Biochemist: An arginine stands out on one strand of this largely acidic site. The target is an AMP-binding protein from Actinomycetes: MTDPRPMSATLCDAFQRTAAVAPDTVALRTVGATRTVTWRALAEDVRLLAAGLAGLGVRRGDTVALMMTNRVEFFPVDLAAQHLGAIPFSVYNTLPAAQLAHVLRNSGSRVMVCETQYLPVVRESGVAVEHLILVDGDEVPAGGEETRTADDETMTYGDEAKPAEGTLSLEILRARGRANTSFDFDAAWRAVQPDDVL

The starting binder is a nanobody, numbered sequentially along its chain: QVQLVESGGGLVQAGGSLRLSCAASGISFDFHKMAWYRQDPGKQRALVARIFSPGWIDYDDSVKGRFTISRDNAKNTVHLQMNSLKPEDTAVYYCNARNAEKRRNYWGQGTQVTVSS

Structure prediction before any mutation:
Amino acid sequence: MTDPRPMSATLCDAFQRTAAVAPDTVALRTVGATRTVTWRALAEDVRLLAAGLAGLGVRRGDTVALMMTNRVEFFPVDLAAQHLGAIPFSVYNTLPAAQLAHVLRNSGSRVMVCETQYLPVVRESGVAVEHLILVDGDEVPAGGEETRTADDETMTYGDEAKPAEGTLSLEILRARGRANTSFDFDAAWRAVQPDDVL
Amino acid sequence: QVQLVESGGGLVQAGGSLRLSCAASGISFDFHKMAWYRQDPGKQRALVARIFSPGWIDYDDSVKGRFTISRDNAKNTVHLQMNSLKPEDTAVYYCNARNAEKRRNYWGQGTQVTVSS
């Protein structure tokens, strides 16, 4: 009789085991089910975002500030930080600029992930976060319109809102993570200890 | 030079299936969000399905359960499997690639899908 499989020792272990066992099962779903995320897609996203955050200098023990509403994008960002042994923490999305400045200075976070709507309060806080990542920075604003410009005959190029200066979109972070081929994701999350997030 | 070439459109009876394909050159799907849009005469293009780089998928409500978007990064292709087709699905379908870093959209030439009742 073989021993039962060991129970997961960390949240990273539990996550990776679930994704391996049921990769095509839905892990996350938006209200109204317009967007779904399988365990396979979520695990890949966590891998890309962890590699992206590592490329920005996020290491074990570092904090990552998260300021957003309830949205499914929270989960891969939060999990990616945890897979680095980093400390993701939520900032109340209603904080005025002075209180936000206090939180950011106390945490010492070099990386903040937020929604575009919070950019004004982050800028007003006066804290220079090294990397500000927008979970919705690639979306067309309400009332925005496509302006056609083309570099060749088969393409159209819309005049979308320019990215806010000094920010990254979530898609750019994913792309940087994919390009970060020297990052050993499996080594990183397997090194996470049960009490790293205290 | 970026090119997107759609194929697989055509005429099909209601209840039938079509598989649209989009072959891309000059881009890497690893850095692009890929989508299928449809355009009805006199209207703006409307999202049908979108797949993000890690595999997140969005569907318009009218096609959920009937259409499946997929991509093959090795072949630099994206597909739209269209099942249980209805006359309302008749439109020109366009492949779209969006580079978030450059904030650029690339479009194919379009492929006509016609569903007869």

Structural biologist: That is the target's Arg35, which faces the binder's CDR2 loop. Every structure and binding effect here is computed, and none is measured.

Biochemist: What is the verdict on the binder mutations D30R+E101L?

Structural biologist: Unfavourable; predicted binding goes down. Asp30 in CDR1 rests against target Arg178, while Glu101 in CDR3 grazes target Ile172. Arginine beside arginine may repel, but the variant cannot be placed reliably. The start remains the working design.

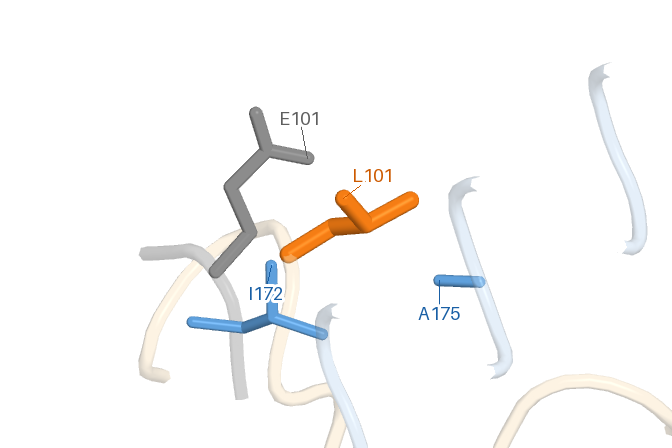
E101L near target Ile172 and Ala175, with the old side chain gray, the new orange and target residues blue. Each close-up shows one of several predicted models, with close polar atoms joined by dashes; the text follows the consensus of the predictions, so the two can differ.

Biochemist: Is R98V+R103N+Y106F beneficial, detrimental or neutral?

Structural biologist: Detrimental, as predicted. Both CDR3 arginines form salt bridges with target Glu160, while Tyr106 brushes target Met155. Removing positive charge plausibly hurts, though the new binding geometry is uncertain.

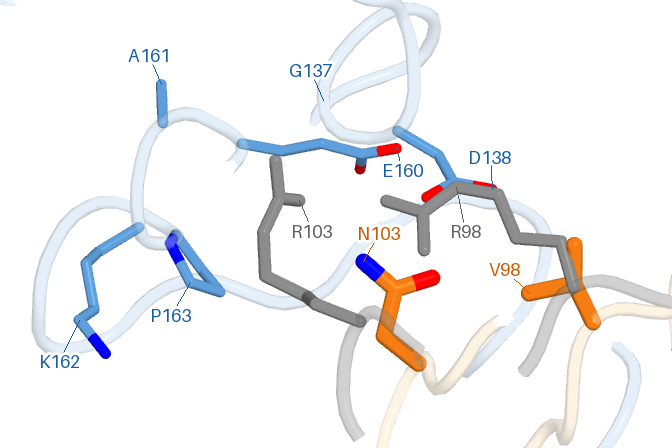
R103N and R98V, laid onto the earlier pose, near target Asp138, Glu160 and Pro163.

Biochemist: Does F29V raise, lower or preserve binding?

Structural biologist: It raises predicted binding greatly and gives the new working design. Neither residue at this CDR1 position holds a lasting target contact, and some packing disappears, including Phe52 against target Arg35. The contacts don't explain the gain; perhaps the smaller valine lets the loop settle differently.

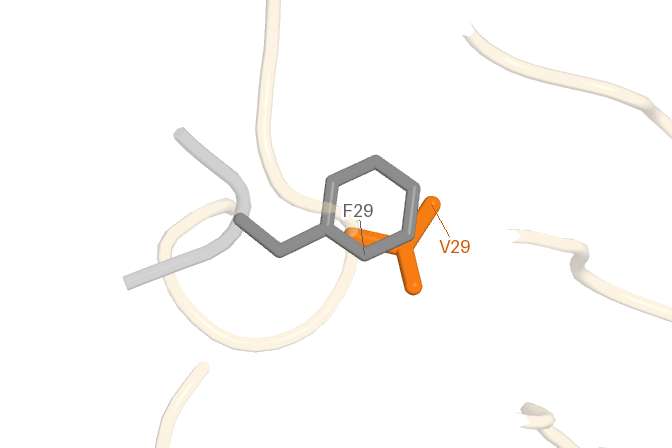
F29V, with no target residue close enough to be drawn.

Biochemist: Does the nanobody bind better with P54A+R98L+E101R?

Structural biologist: No, it is predicted to bind far worse. Pro54 in CDR2 nestles against target Glu44, Asp45 and Arg174; alanine loses Glu44. Leu98 trades salt bridges with target Asp138 and Glu160 for packing on Asp138, and Arg101 gives up target Ile172 and Ala175. Any of these could contribute.

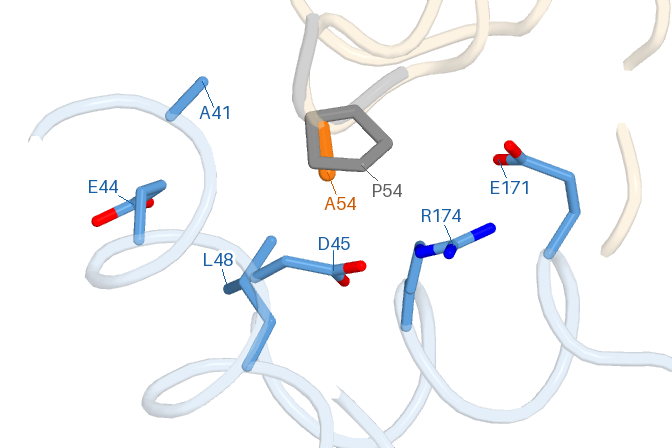
P54A near target Glu44, Asp45 and Arg174.

Biochemist: Does S53D+Y59S+A100R leave binding intact?

Structural biologist: No, it impairs predicted binding, and the nanobody shifts. CDR2 position 53 swaps a hydrogen bond with target Glu171 for a salt bridge with target Arg178. CDR3 position 100 moves from Glu171 to target Asp138. Ser59 keeps its backbone bond to target Thr34. The new pairings apparently don't repay the disturbance.

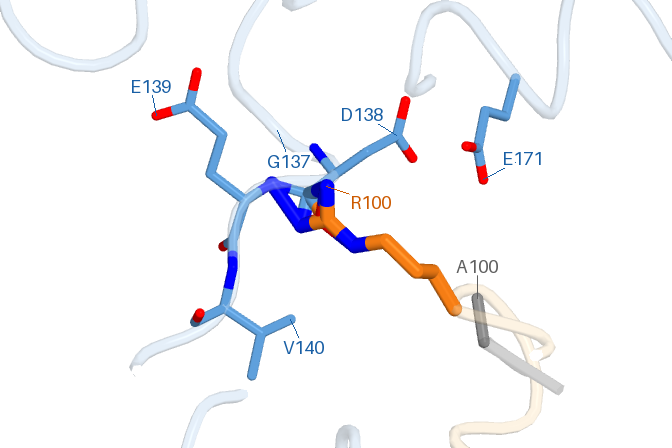
A100R, with the old binder laid onto the new pose, near target Asp138 and Glu171.

Biochemist: Would swapping the working design for D30N+A100I improve our hit?

Structural biologist: No, a large predicted setback. Position 30 loses its backbone hydrogen bond to target Arg178. Ile100 reaches target Ile172 as well as Glu171, but neighbouring Glu101 leaves target Ala175, so the extra bulk may displace the loop.

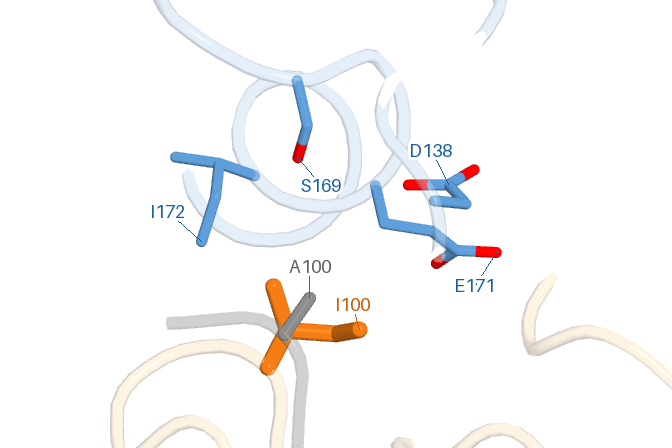
A100I near target Glu171 and Ile172.

Biochemist: What verdict would you give R50F+R104Y?

Structural biologist: Very unfavourable; predicted binding drops sharply, with no trustworthy placement. Arg50 in CDR2 sits near the like charge of target Arg35 but pairs with target Glu139. Arg104 in CDR3 skims target Glu153 and Met155. Uncharged rings probably suit these acidic partners poorly.

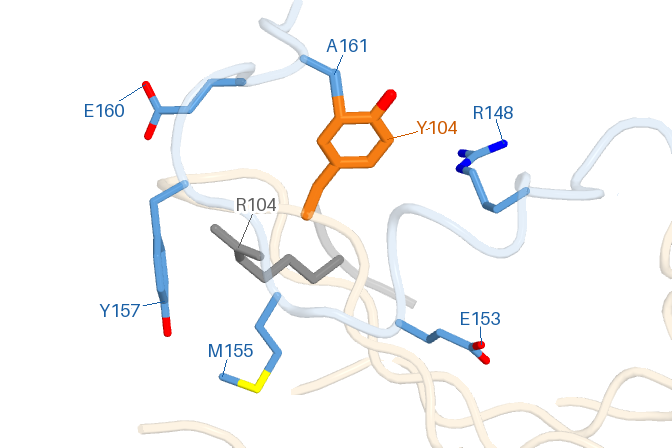
R104Y near target Glu153, Met155 and Tyr157.

Biochemist: Choose a label for D30Y+S53N.

Structural biologist: Strongly detrimental in the prediction. The original residues hydrogen-bond to target Arg178 and Glu171, respectively. Larger side chains may crowd them, but the modelled complex is too uncertain to tell.

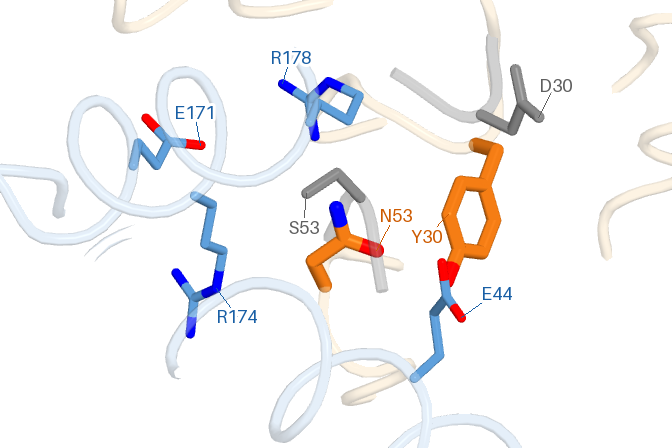
S53N and D30Y near target Glu171 and Arg178.

Biochemist: Which way does K33L+R103K move binding?

Structural biologist: It lowers predicted binding. Lys33 in CDR1 donates a hydrogen bond to the backbone of target Asp138; leucine cannot, and hardly reaches it. Lys103 keeps arginine's charge but not its packing on target Glu160 and Pro163. Arg98 also loses its salt bridge with Asp138.

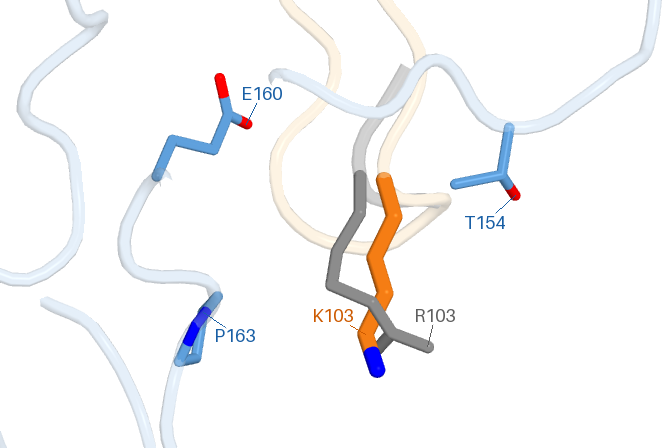
R103K near target Glu160 and Pro163.

Biochemist: Is binding better with F31L+R50P+E101Y?

Structural biologist: No, far worse as modelled, and the orientation is unresolved. The mutations replace CDR1's Phe31 against target Arg178, Arg50's partnership with target Glu139, and Glu101 against target Ile172 and Ala175. Proline might also distort the binder's backbone.

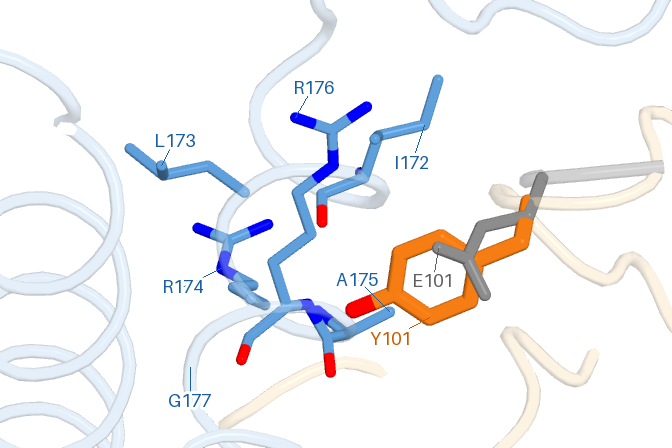
E101Y, laid onto the earlier pose, near target Ile172, Ala175 and Arg176.

Biochemist: Does binding survive N96D+E101Y+N105L, all in CDR3?

Structural biologist: No, predicted binding is badly impaired. Position 96 has no stable target contact either way. Tyr101 keeps target Ala175 but loses Ile172, and Leu105 moves from the fringe of target Met155 and Glu160 onto Tyr157. Arg98 loses its salt bridge with target Asp138, perhaps because Asp96 competes for its charge.

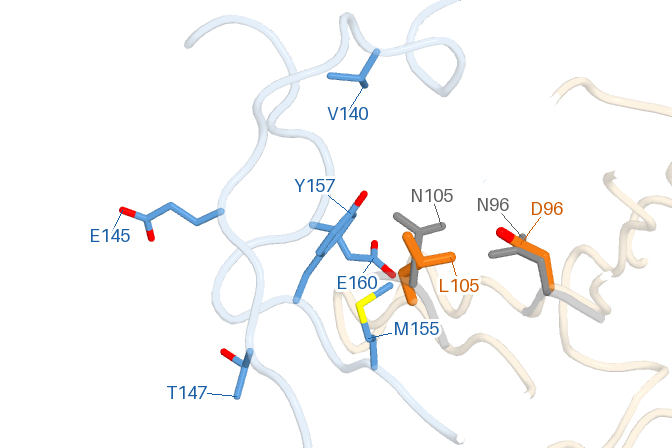
N105L and N96D near target Val140, Tyr157 and Glu160.

Biochemist: Would F31Y+G55K+N105H improve on the working design?

Structural biologist: No, a major predicted setback, without a dependable structure. Phe31 lies against target Arg178, Gly55 in CDR2 grazes target Ala41, and Asn105 is peripheral. Replacing glycine could strain the loop, though no mutation is isolated.

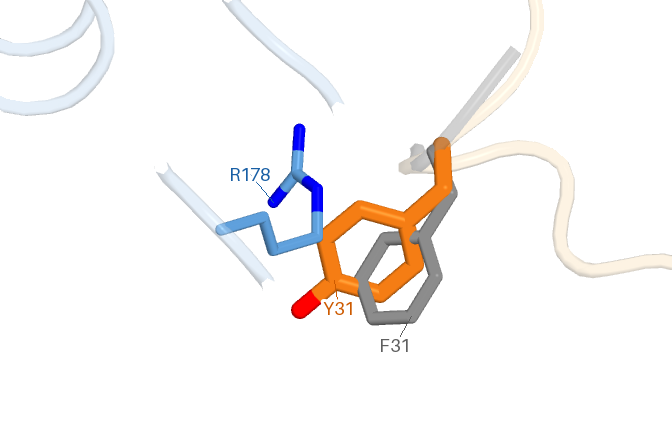
F31Y, laid onto the earlier pose, beside target Arg178.

Biochemist: And the verdict on F31Y+P54I?

Structural biologist: Highly unfavourable; computed binding plunges and the placement is doubtful. Tyrosine adds a hydroxyl to the ring that meets target Arg178. Isoleucine removes proline's backbone constraint beside target Glu44, Asp45 and Arg174. Either could spoil the fit.

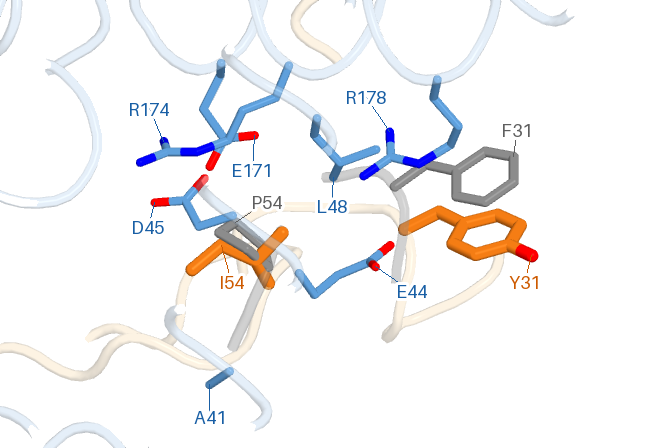
P54I and F31Y near target Glu44, Asp45, Arg174 and Arg178.

Biochemist: Which label fits A100M+E101W+R104T?

Structural biologist: Severely detrimental, by prediction. Ala100 and Glu101 lie against the target helix carrying Glu171, Ile172 and Ala175, where bulkier residues may not fit. Thr104 removes a charge near target Glu153. No reliable arrangement emerges to test either idea.

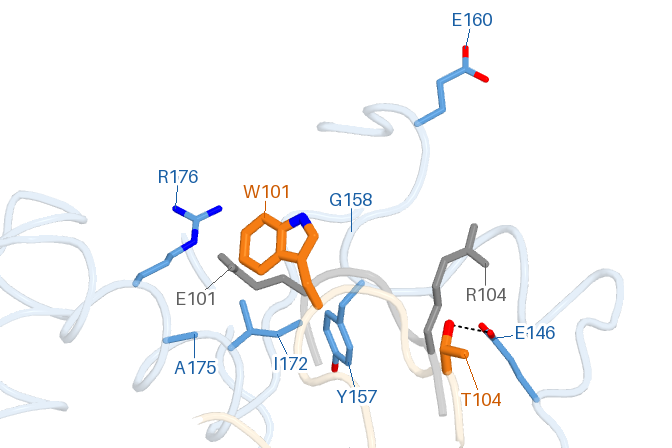
R104T and E101W near target Tyr157, Glu160, Ile172 and Ala175.

Biochemist: Does D30G+R98W raise, lower or preserve binding?

Structural biologist: It raises predicted binding and becomes the working design. Gly30 loses the backbone bond to target Arg178. Trp98 gives up arginine's salt bridges but packs against and hydrogen-bonds to target Asp138. Elsewhere, Ser53 gains a backbone bond to target Glu171, Glu101 pairs with target Arg176, and Arg103 bonds to target Thr167's backbone. These may outweigh the losses, but neither mutation can be credited alone.

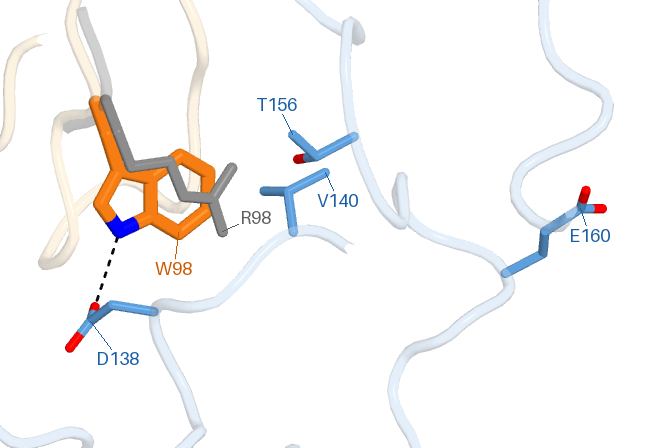
R98W near target Asp138, Val140 and Glu160.

Biochemist: Does the nanobody bind better with R50K+D58W?

Structural biologist: No, predicted binding is worse. Lys50 scarcely reaches target Glu139, where arginine packs. In CDR2, Trp58 lies against target Thr34 and Arg35 but cannot supply aspartate's salt bridge to Arg35, and Trp56 loses its own contact there. Charge pairing seems more useful here than bulk.

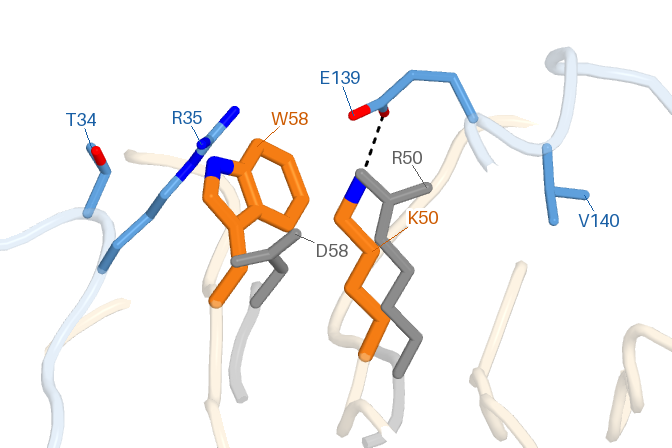
D58W and R50K near target Thr34, Arg35 and Glu139.

Biochemist: Does G30E+P54M+D58Y leave binding intact?

Structural biologist: No, it greatly impairs predicted binding and leaves the docking unclear. Glu30 restores an acid near target Arg178, but the design loses both the proline against target Asp45 and the aspartate paired with target Arg35, which are plausible culprits.

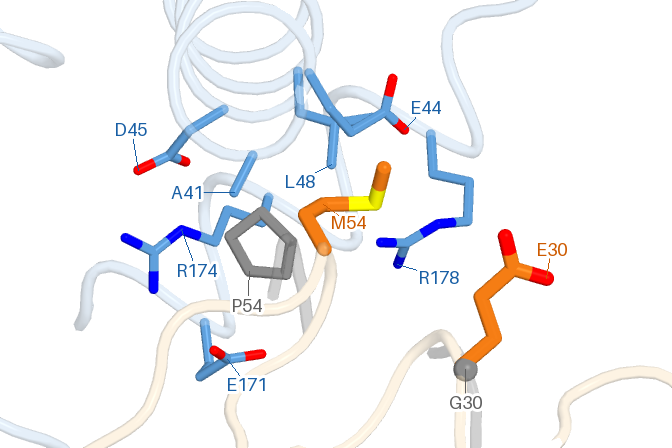
P54M and G30E, laid onto the earlier pose, near target Asp45, Arg174 and Arg178.

Biochemist: Would swapping to K33M+I57L+W98R improve our hit?

Structural biologist: Yes, a predicted improvement, and it carries forward. Met33 replaces lysine's hydrogen bond with packing on target Asp138 and Glu171; its unbranched chain may fit where Leu33 hardly reaches. CDR2 position 57 goes from light contact to a backbone hydrogen bond with target Thr36. The restored Arg98 only brushes target Val140. Binder Phe52 regains target Arg35, and framework Tyr37 meets Val140. The credit belongs to the combination.

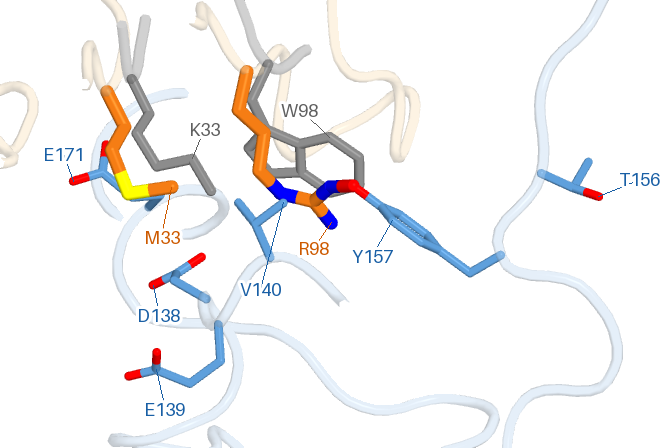
W98R and K33M near target Asp138, Val140 and Glu171.

Biochemist: Which design is best overall?

Structural biologist: That one, carrying F29V+D30G+K33M+I57L, with a confidently modelled interface and far better predicted binding than the start: QVQLVESGGGLVQAGGSLRLSCAASGISVGFHMMAWYRQDPGKQRALVARIFSPGWLDYDDSVKGRFTISRDNAKNTVHLQMNSLKPEDTAVYYCNARNAEKRRNYWGQGTQVTVSS

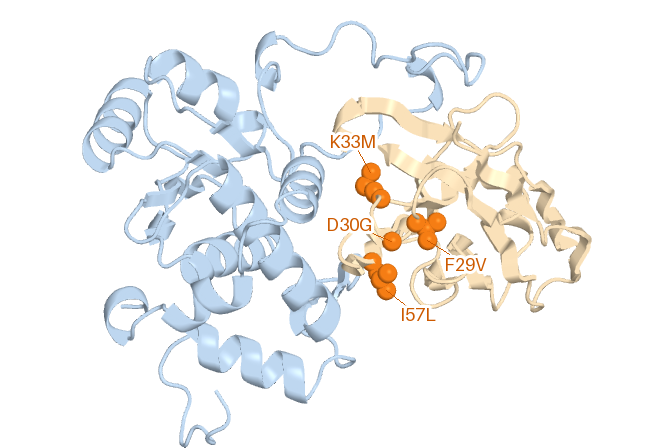
The final complex, target pale blue and binder pale orange, with side chains that differ from the start as orange spheres.

Biochemist: So what does this target want from a binder?

Structural biologist: The predictions favour an interface centred on CDR2. Trp56 lays a large ring against target Leu28, Arg35, Val37, Val72 and Pro76 and hydrogen-bonds to Asp45, though it is never varied. Compact Pro54 fits against target Glu44, Asp45 and Arg174, and Ser53 offers a small hydroxyl to target Glu171. Leu57 and Tyr59 pair through their backbones with target Thr36 and Thr34. Opposite charges match Asp58 to target Arg35, Arg50 to target Glu139, and Arg103 to target Glu160.

In CDR1, they favour valine at 29, glycine at 30, phenylalanine at 31 against target Arg178, and flexible methionine at 33. They argue against enlarging Ala100 or replacing Glu101 beside target Ile172, and against replacing Pro54, Ser53 or those paired charges, even arginine with lysine. Those cautions all come from combined mutations; only F29V shows its predicted benefit alone.